# Substitutions in a nanobody designed against a PD-(D/E)XK nuclease family protein

A histidine at the end of a β-strand marked the modeled binding site on the target, a PD-(D/E)XK nuclease family protein from Gammaproteobacteria. The binder was a 119-residue nanobody. All structures and binding effects described here were computed, and none was tested experimentally.

Target sequence: RAQRRDELEFYFPLARIEAATLNRLLEATTLAAEAAALRFDAVEGVLKGYIDLVFEHAGRFYLADYKSNWLGATAADYAPAALRAAMAEHRYDLQYLVYTVALHRYLRLRVPDYDYERHFGGVYYLFLRGMAPGQGDAGIYFDRPPASLVRALEAALCGGA

Starting nanobody: QVQLQESGGGLVQAGGSLRLSCAASGTGFIVLSSGWYRQAPGKQREWVAGIDKGGRINYADFVKGRFTISRDNAKNTVFLQMNSLKPEDTAVYYCNRLVIDGGILENPWGKGTQVTVSS

Here is the predicted structure of the unmutated complex.
Amino acid sequence: RAQRRDELEFYFPLARIEAATLNRLLEATTLAAEAAALRFDAVEGVLKGYIDLVFEHAGRFYLADYKSNWLGATAADYAPAALRAAMAEHRYDLQYLVYTVALHRYLRLRVPDYDYERHFGGVYYLFLRGMAPGQGDAGIYFDRPPASLVRALEAALCGGA
Amino acid sequence: QVQLQESGGGLVQAGGSLRLSCAASGTGFIVLSSGWYRQAPGKQREWVAGIDKGGRINYADFVKGRFTISRDNAKNTVFLQMNSLKPEDTAVYYCNRLVIDGGILENPWGKGTQVTVSS
């Protein structure tokens, strides 16, 4: 059995962060062209959440998130372009970047000789309503954020630790 | 259900080579990651090599350039070329994949193939 963990809890002591800082970082994501800029007052405190699934396979760690979003009745409604639009609409790139920072910090403590490029396999967002036998990649979103982005976001969220 | 079958194991002299194959049966599933593992008598199963959906490859440190993972997506087959074999490579070698089949994330194992390296 592959090593897996459901609902991995995380906490960040959150440094003061402004929307402009996050928007600059999000320009480096694969969804930057599709997504609207964030708008919010500066925030600080504690960021807490859960990653739906973390698993290790073939020497790499992945995170996965299950989505129940209804995008339409057919496999075409869950094709790559439709998934990108849904991901961008909800700014799920920010969500999985935060999850990636959380997992990065967790693995740094747990994995001997941890190296992000070697040990992180990527992010899967699995749209349950679009996945069925014979429908190929419908409902499956994948990304592997660059290490520089993960480190920059970690510094912004956690004050440079 | 996805089923995996390894082949290509056997007895070989130290310094020799073997090529392992892992064929998957079934249709309508998506392979997210494929890997080779091994288990020597009295030891825990350990990871050897992996290749992900995008073709990115990694190896355990003990491989040290002696083994090469590859795949043929059209035949849904993964290979492990094993060169410069040593007696400590003696083990049952297993294929393991991470797949999505019918919206369900599954992690099937093959039945294994014995590799024996004599001195």

Numbering is sequential along each chain, without an antibody scheme. Binder S33, N96 and L98 surrounded that histidine, target H57, while framework Y37 and W47 hydrogen-bonded to the backbone of target A58. Each round altered the binder and was compared with the parent, the best design so far. Substitutions were carried forward only where stated.

## Round 1: S33→N/L98→I

S33 hydrogen-bonded to target H57, and L98 lay against target F55 and H57. With both substitutions made, predicted binding went down sharply. No reliable pose emerged. A larger residue at 33 or β-branching at 98 may have disturbed the fit around the histidine.

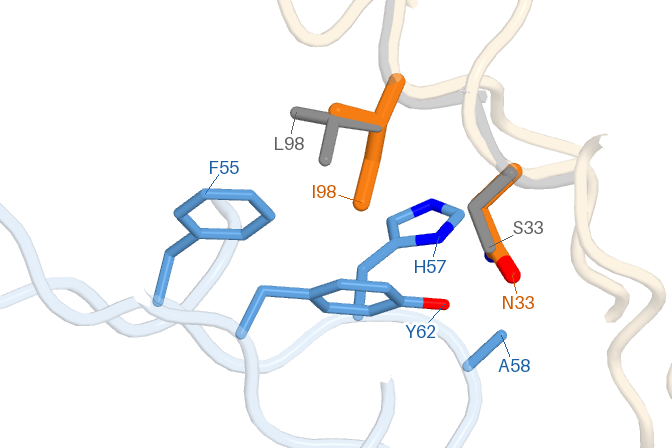
S33→N/L98→I laid onto the parent's pose near target F55 and H57, with old side chains gray, new ones orange and target residues blue. These views use one predicted model apiece and draw its polar contacts as dashes; the text follows the consensus of the predictions, so the two can differ.

## Round 2: G102→R

G102, in CDR3, only grazed target P133. The variant's predicted affinity increased, and it became the parent. The arginine rested against the proline, probably supplying contact surface that glycine lacked.

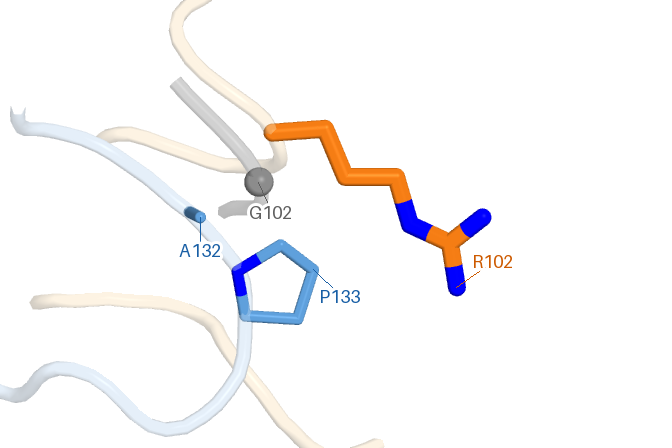
G102→R beside target A132 and P133.

## Round 3: K53→N/R56→A

In CDR2, K53 formed a salt bridge with target D137. R56 lay against the like-charged target R60 and R144 and hydrogen-bonded to the backbone of target G121. When both were replaced, binding was predicted to fall steeply. The complex could not be modeled reliably, perhaps because losing these contacts outweighed any relief of repulsion.

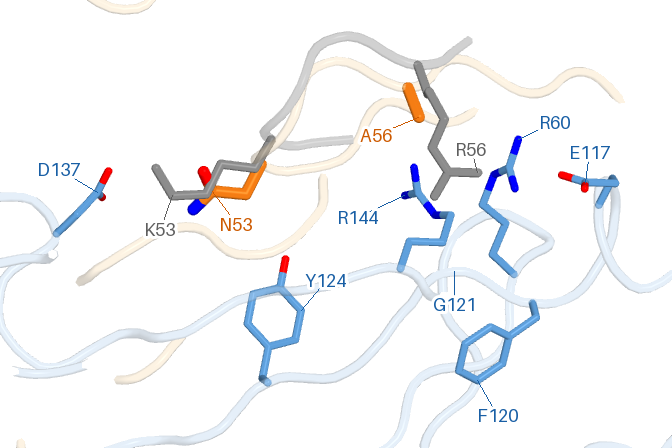
K53→N/R56→A near target R60, G121, D137 and R144.

## Round 4: G28→N/S34→T/I57→F/G103→N

All four residues made only marginal contact with the target: G28 with P133 and G134, S34 with H57 and A58, I57 with R60, and G103 with L128 and M131. With these substitutions, modeled binding dropped sharply. No dependable pose remained, and the original contacts did not explain why.

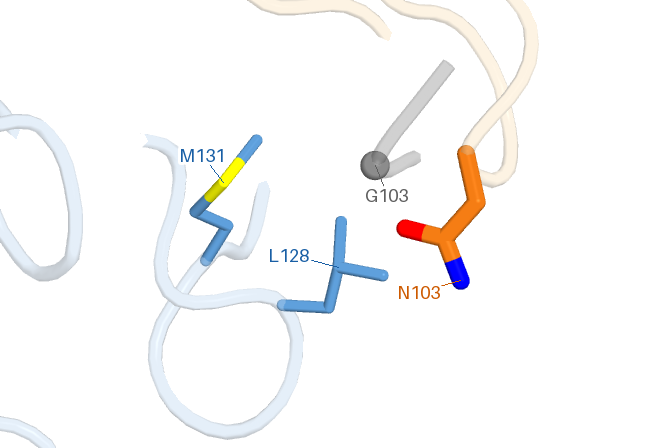
G103→N near target L128 and M131.

## Round 5: K53→Y/L98→F

K53 paired with target D137, while L98 contacted target F55 and H57. Predicted affinity increased for this variant, which became the parent. Y53 traded the salt bridge for a hydrogen bond to D137 and nestled against target Y124, I140 and F142. F98 kept F55 and H57 and reached target A2. Both rings plausibly suited these aromatic-rich surfaces, although their contributions were not separated here.

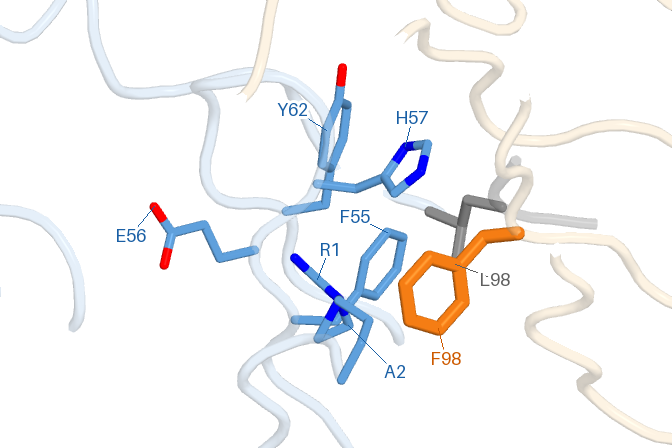
L98→F beside target A2, F55 and H57.

## Round 6: S34→L/N58→E

S34 skimmed target H57 and A58, and N58 leaned on target R60. When this pair was applied, binding was expected to weaken greatly. E58 formed a salt bridge with R60, but L34 added no real contact, and binder D52 lost its hydrogen bond to target Y62. The bridge apparently could not offset the disturbance elsewhere.

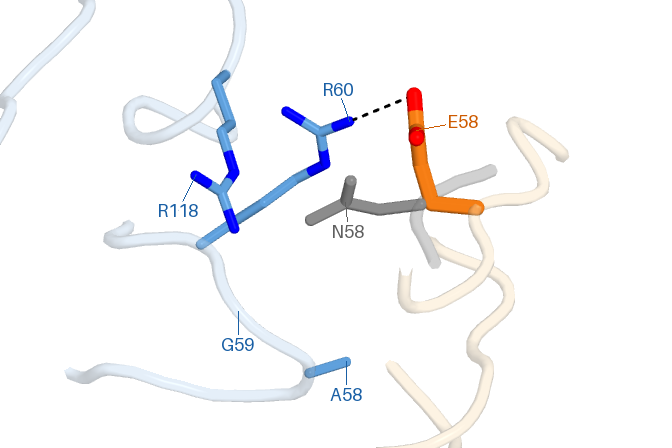
N58→E near target A58 and R60.

## Round 7: G35→A/G54→F/R56→T/G103→Y

G35 lay at the fringe of target H57 and A58, G54 of target F142, and G103 of target L128 and M131, while R56 contacted target R144. With all four replaced, predicted binding went down steeply. A35, F54 and Y103 met H57, F142 and L128, respectively, but T56 lost R144. Binder Y53 also left F142, and Y37 lost its bond to A58, suggesting that added bulk displaced established contacts.

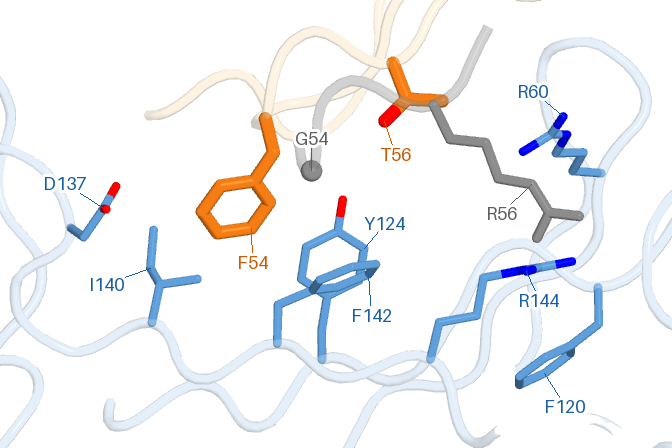
G54→F/R56→T near target R60, F142 and R144.

## Round 8: L32→V

L32, in CDR1, contacted target F55 and Y124, with a backbone hydrogen bond to the latter. The variant's modeled affinity decreased greatly. V32 still touched both rings and added target Y62, but the hydrogen bond disappeared, as did binder contacts from D52 to Y62 and Y53 to Y124. The shorter, β-branched side chain probably reseated the surrounding loops.

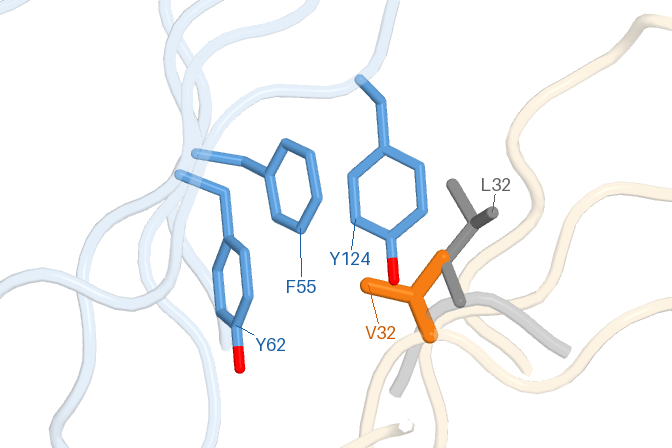
L32→V among target F55, Y62 and Y124.

## Round 9: G28→A/G35→K/Y53→L/F98→I

G28 brushed target P133, and G35 target H57 and A58. Y53 engaged target Y124, D137, I140 and F142, and F98 met target A2, F55 and H57. When all four changed, binding was predicted to decline sharply. No credible pose was obtained. Removing both rings and placing lysine near the histidine were each plausible causes.

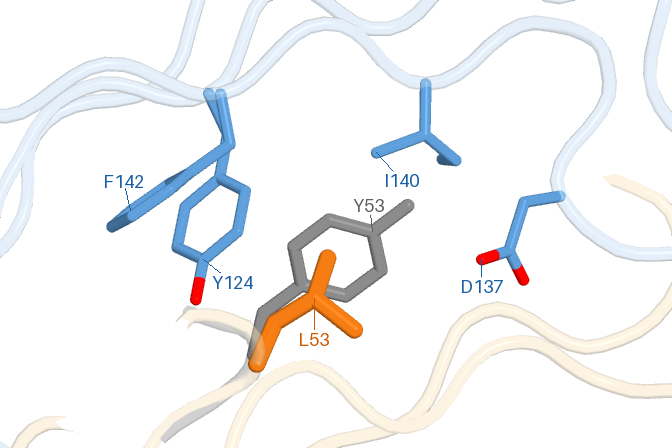
Y53→L laid onto the parent's pose near target Y124, D137, I140 and F142.

## Round 10: L32→F/R56→K

L32 sat against target F55 and Y124, and R56 against target R144. With these substitutions, computed binding went down. F32 kept the leucine's contacts and reached target L126, while K56 gained a salt bridge with target E117. However, binder I100 lost L126 and N96 lost its backbone bond to target H57, so the larger ring may have crowded CDR3.

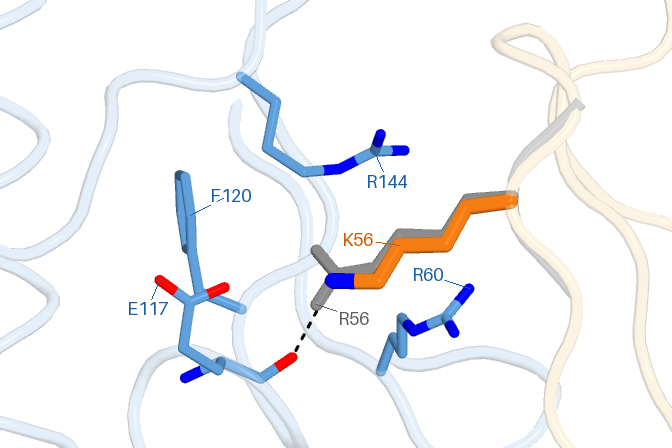
R56→K near target R60, E117 and R144.

## Round 11: I30→R/L32→F/Y53→G/I100→V

On the target, I30 touched G136, D137 and I140; L32 touched F55 and Y124; Y53 spanned Y124, D137, I140 and F142; and I100 touched L126. The variant's predicted affinity decreased. R30 formed a salt bridge with D137, F32 shifted toward L126 and I140, and V100 met target M131. G53 held no stable contact, and the gains may have only partly replaced the tyrosine.

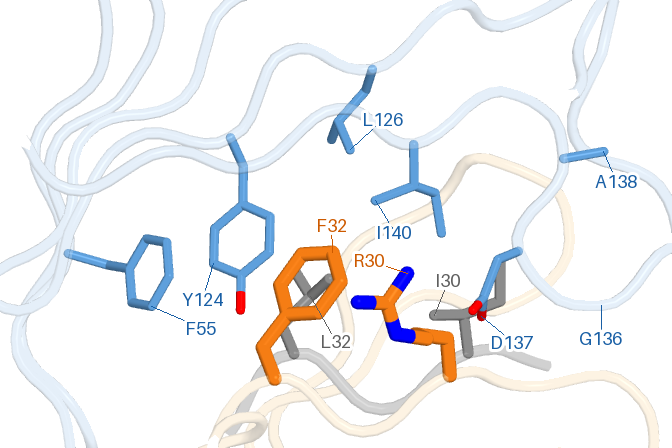
I30→R/L32→F near target F55, Y124, L126, D137 and I140.

## Round 12: Y53→Q/I57→V

Y53 covered target Y124, D137, I140 and F142, whereas I57 scarcely reached target R60. When both were replaced, binding was expected to fall markedly. V57 made a backbone hydrogen bond to R60. Q53 hydrogen-bonded to Y124 and kept F142 but lost D137 and I140, suggesting that a flexible amide covered this patch less well than a ring.

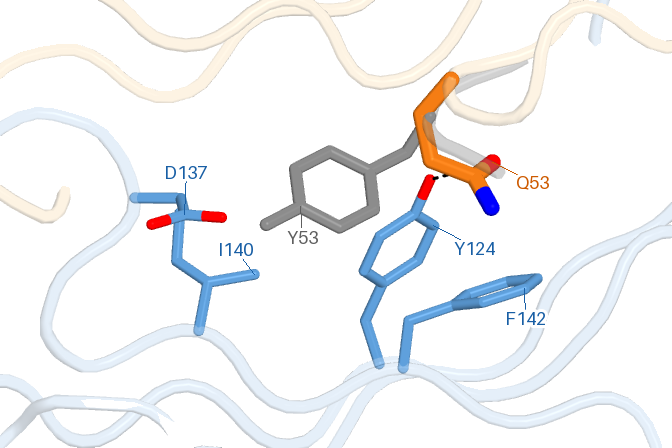
Y53→Q near target Y124, D137, I140 and F142.

## Round 13: I57→L/N96→S/G103→R/L105→I

I57 grazed target R60, N96 hydrogen-bonded to target H57, G103 skirted target L128 and M131, and L105 touched target L53. With these substitutions, predicted binding went up, giving a new parent.

L57 gained a backbone hydrogen bond to R60, and S96 kept its bonds to H57 while fitting against it. R103 lay on L128 and bonded to its backbone. I105 contacted target L53, Y66 and L126 and made a backbone bond to target R4. Binder R102 left target P133, but broader CDR3 contact probably compensated. No single substitution could be credited.

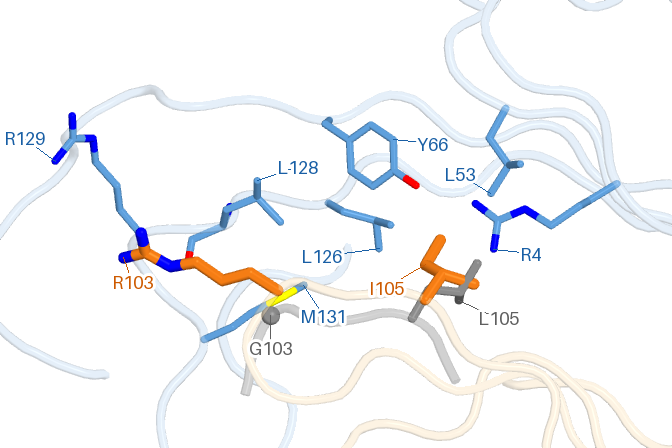
G103→R/L105→I near target R4, L53, Y66, L126 and L128.

## Round 14: F98→L

F98 rested on target F55 and H57. This reversion's predicted affinity decreased sharply. Leucine touched the same residues, but binder L32 lost F55 and D52 lost target Y62. The phenyl ring likely filled this space better and steadied neighboring contacts.

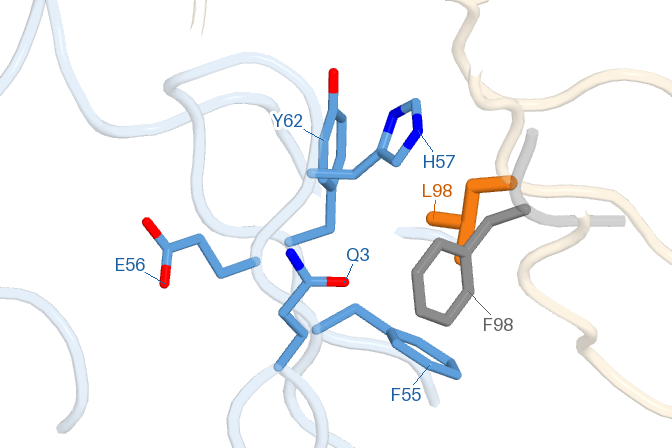
F98→L beside target F55, H57 and Y62.

## Round 15: F98→I

The parent's F98 again lay against target F55 and H57. When isoleucine was introduced, binding was predicted to drop steeply. As in rounds 1 and 9, no reliable pose was found. Here I98 was the sole change, suggesting that β-branching fitted this position poorly.

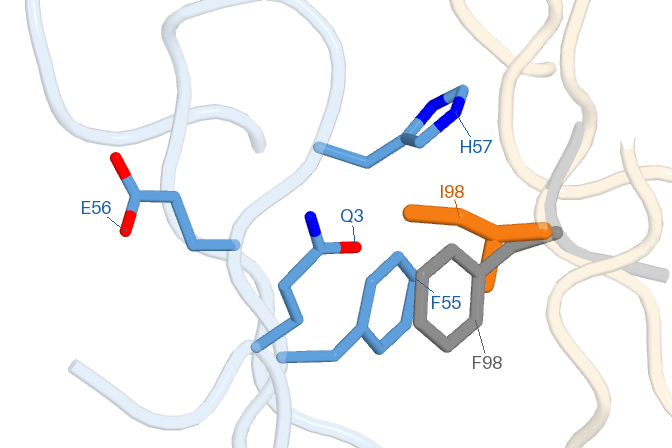
F98→I laid onto the parent's pose beside target F55 and H57.

## Round 16: D52→F/R103→I

D52 contacted target Y62, and R103 lay on target L128 and bonded to its backbone. With both replaced, modeled binding went down greatly. The variant had no trustworthy pose. Phenylalanine may have been too bulky beside Y62, and isoleucine cannot donate a side-chain hydrogen bond, but neither was tested alone.

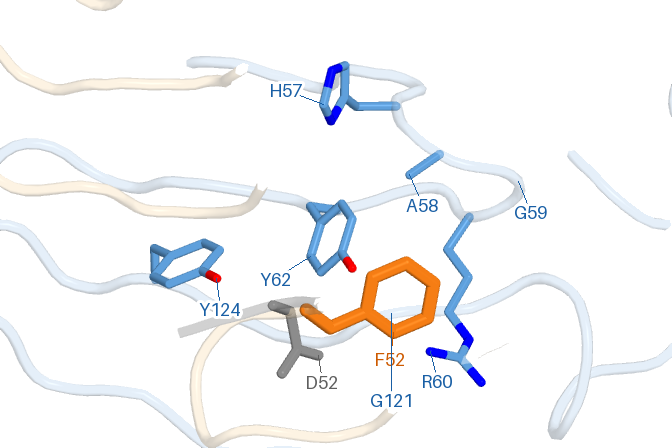
D52→F laid onto the parent's pose near target H57, R60 and Y62.

## Round 17: L57→D

L57 met target R60 through a backbone hydrogen bond. The variant's predicted affinity was roughly maintained, and the parent was kept. D57 preserved that bond, which needs no particular side chain. A new salt bridge between binder D52 and R60 brought no evident gain.

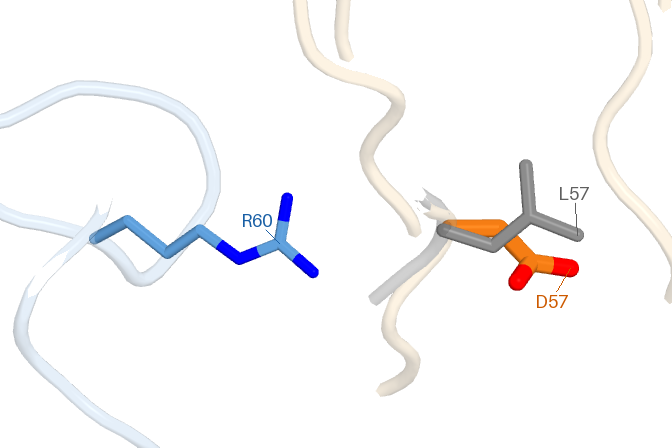
L57→D beside target R60.

## The resulting design

The best design came from round 13 and carried K53→Y/I57→L/N96→S/L98→F/G102→R/G103→R/L105→I. Its interface was modeled with confidence, and its predicted binding far exceeded that of the starting nanobody.

Final nanobody: QVQLQESGGGLVQAGGSLRLSCAASGTGFIVLSSGWYRQAPGKQREWVAGIDYGGRLNYADFVKGRFTISRDNAKNTVFLQMNSLKPEDTAVYYCSRFVIDRRIIENPWGKGTQVTVSS

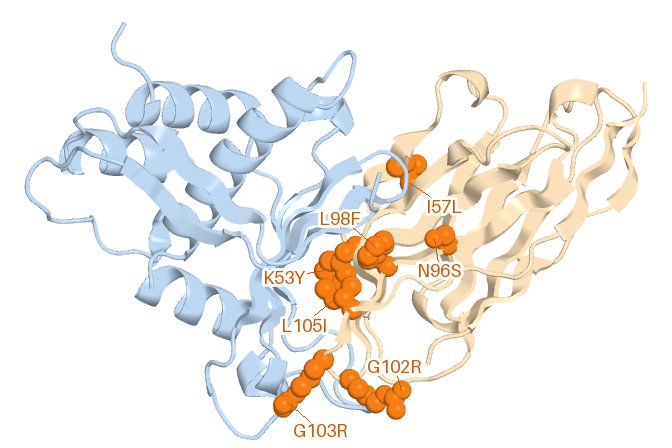
The final complex, with the target pale blue, the binder pale orange and side chains differing from the start as orange spheres.

## What the predictions favored

The models favored phenylalanine at binder position 98 against target F55 and H57, and leucine at 32 against target F55 and Y124. These preferences were the clearest, since single substitutions tested them. Small polar residues at 33 and 96 hydrogen-bonded to H57, with framework Y37 and W47 holding the target A58 backbone.

Evidence from combined substitutions favored tyrosine at 53, spanning target Y124, I140 and F142 while bonding to D137. It also supported aliphatic residues at 100 and 105 near target L126, and arginine at 103 against target L128. Position 57 accepted either leucine or aspartate.

The predictions argued against isoleucine or leucine at 98 and valine at 32. More tentatively, they disfavored losing the ring at 53, replacing R56, and adding bulk at 34, 35, 52 or 54. No variant that gained a salt bridge improved predicted binding, so close packing and preserved hydrogen bonds appeared to matter more than added charge pairs.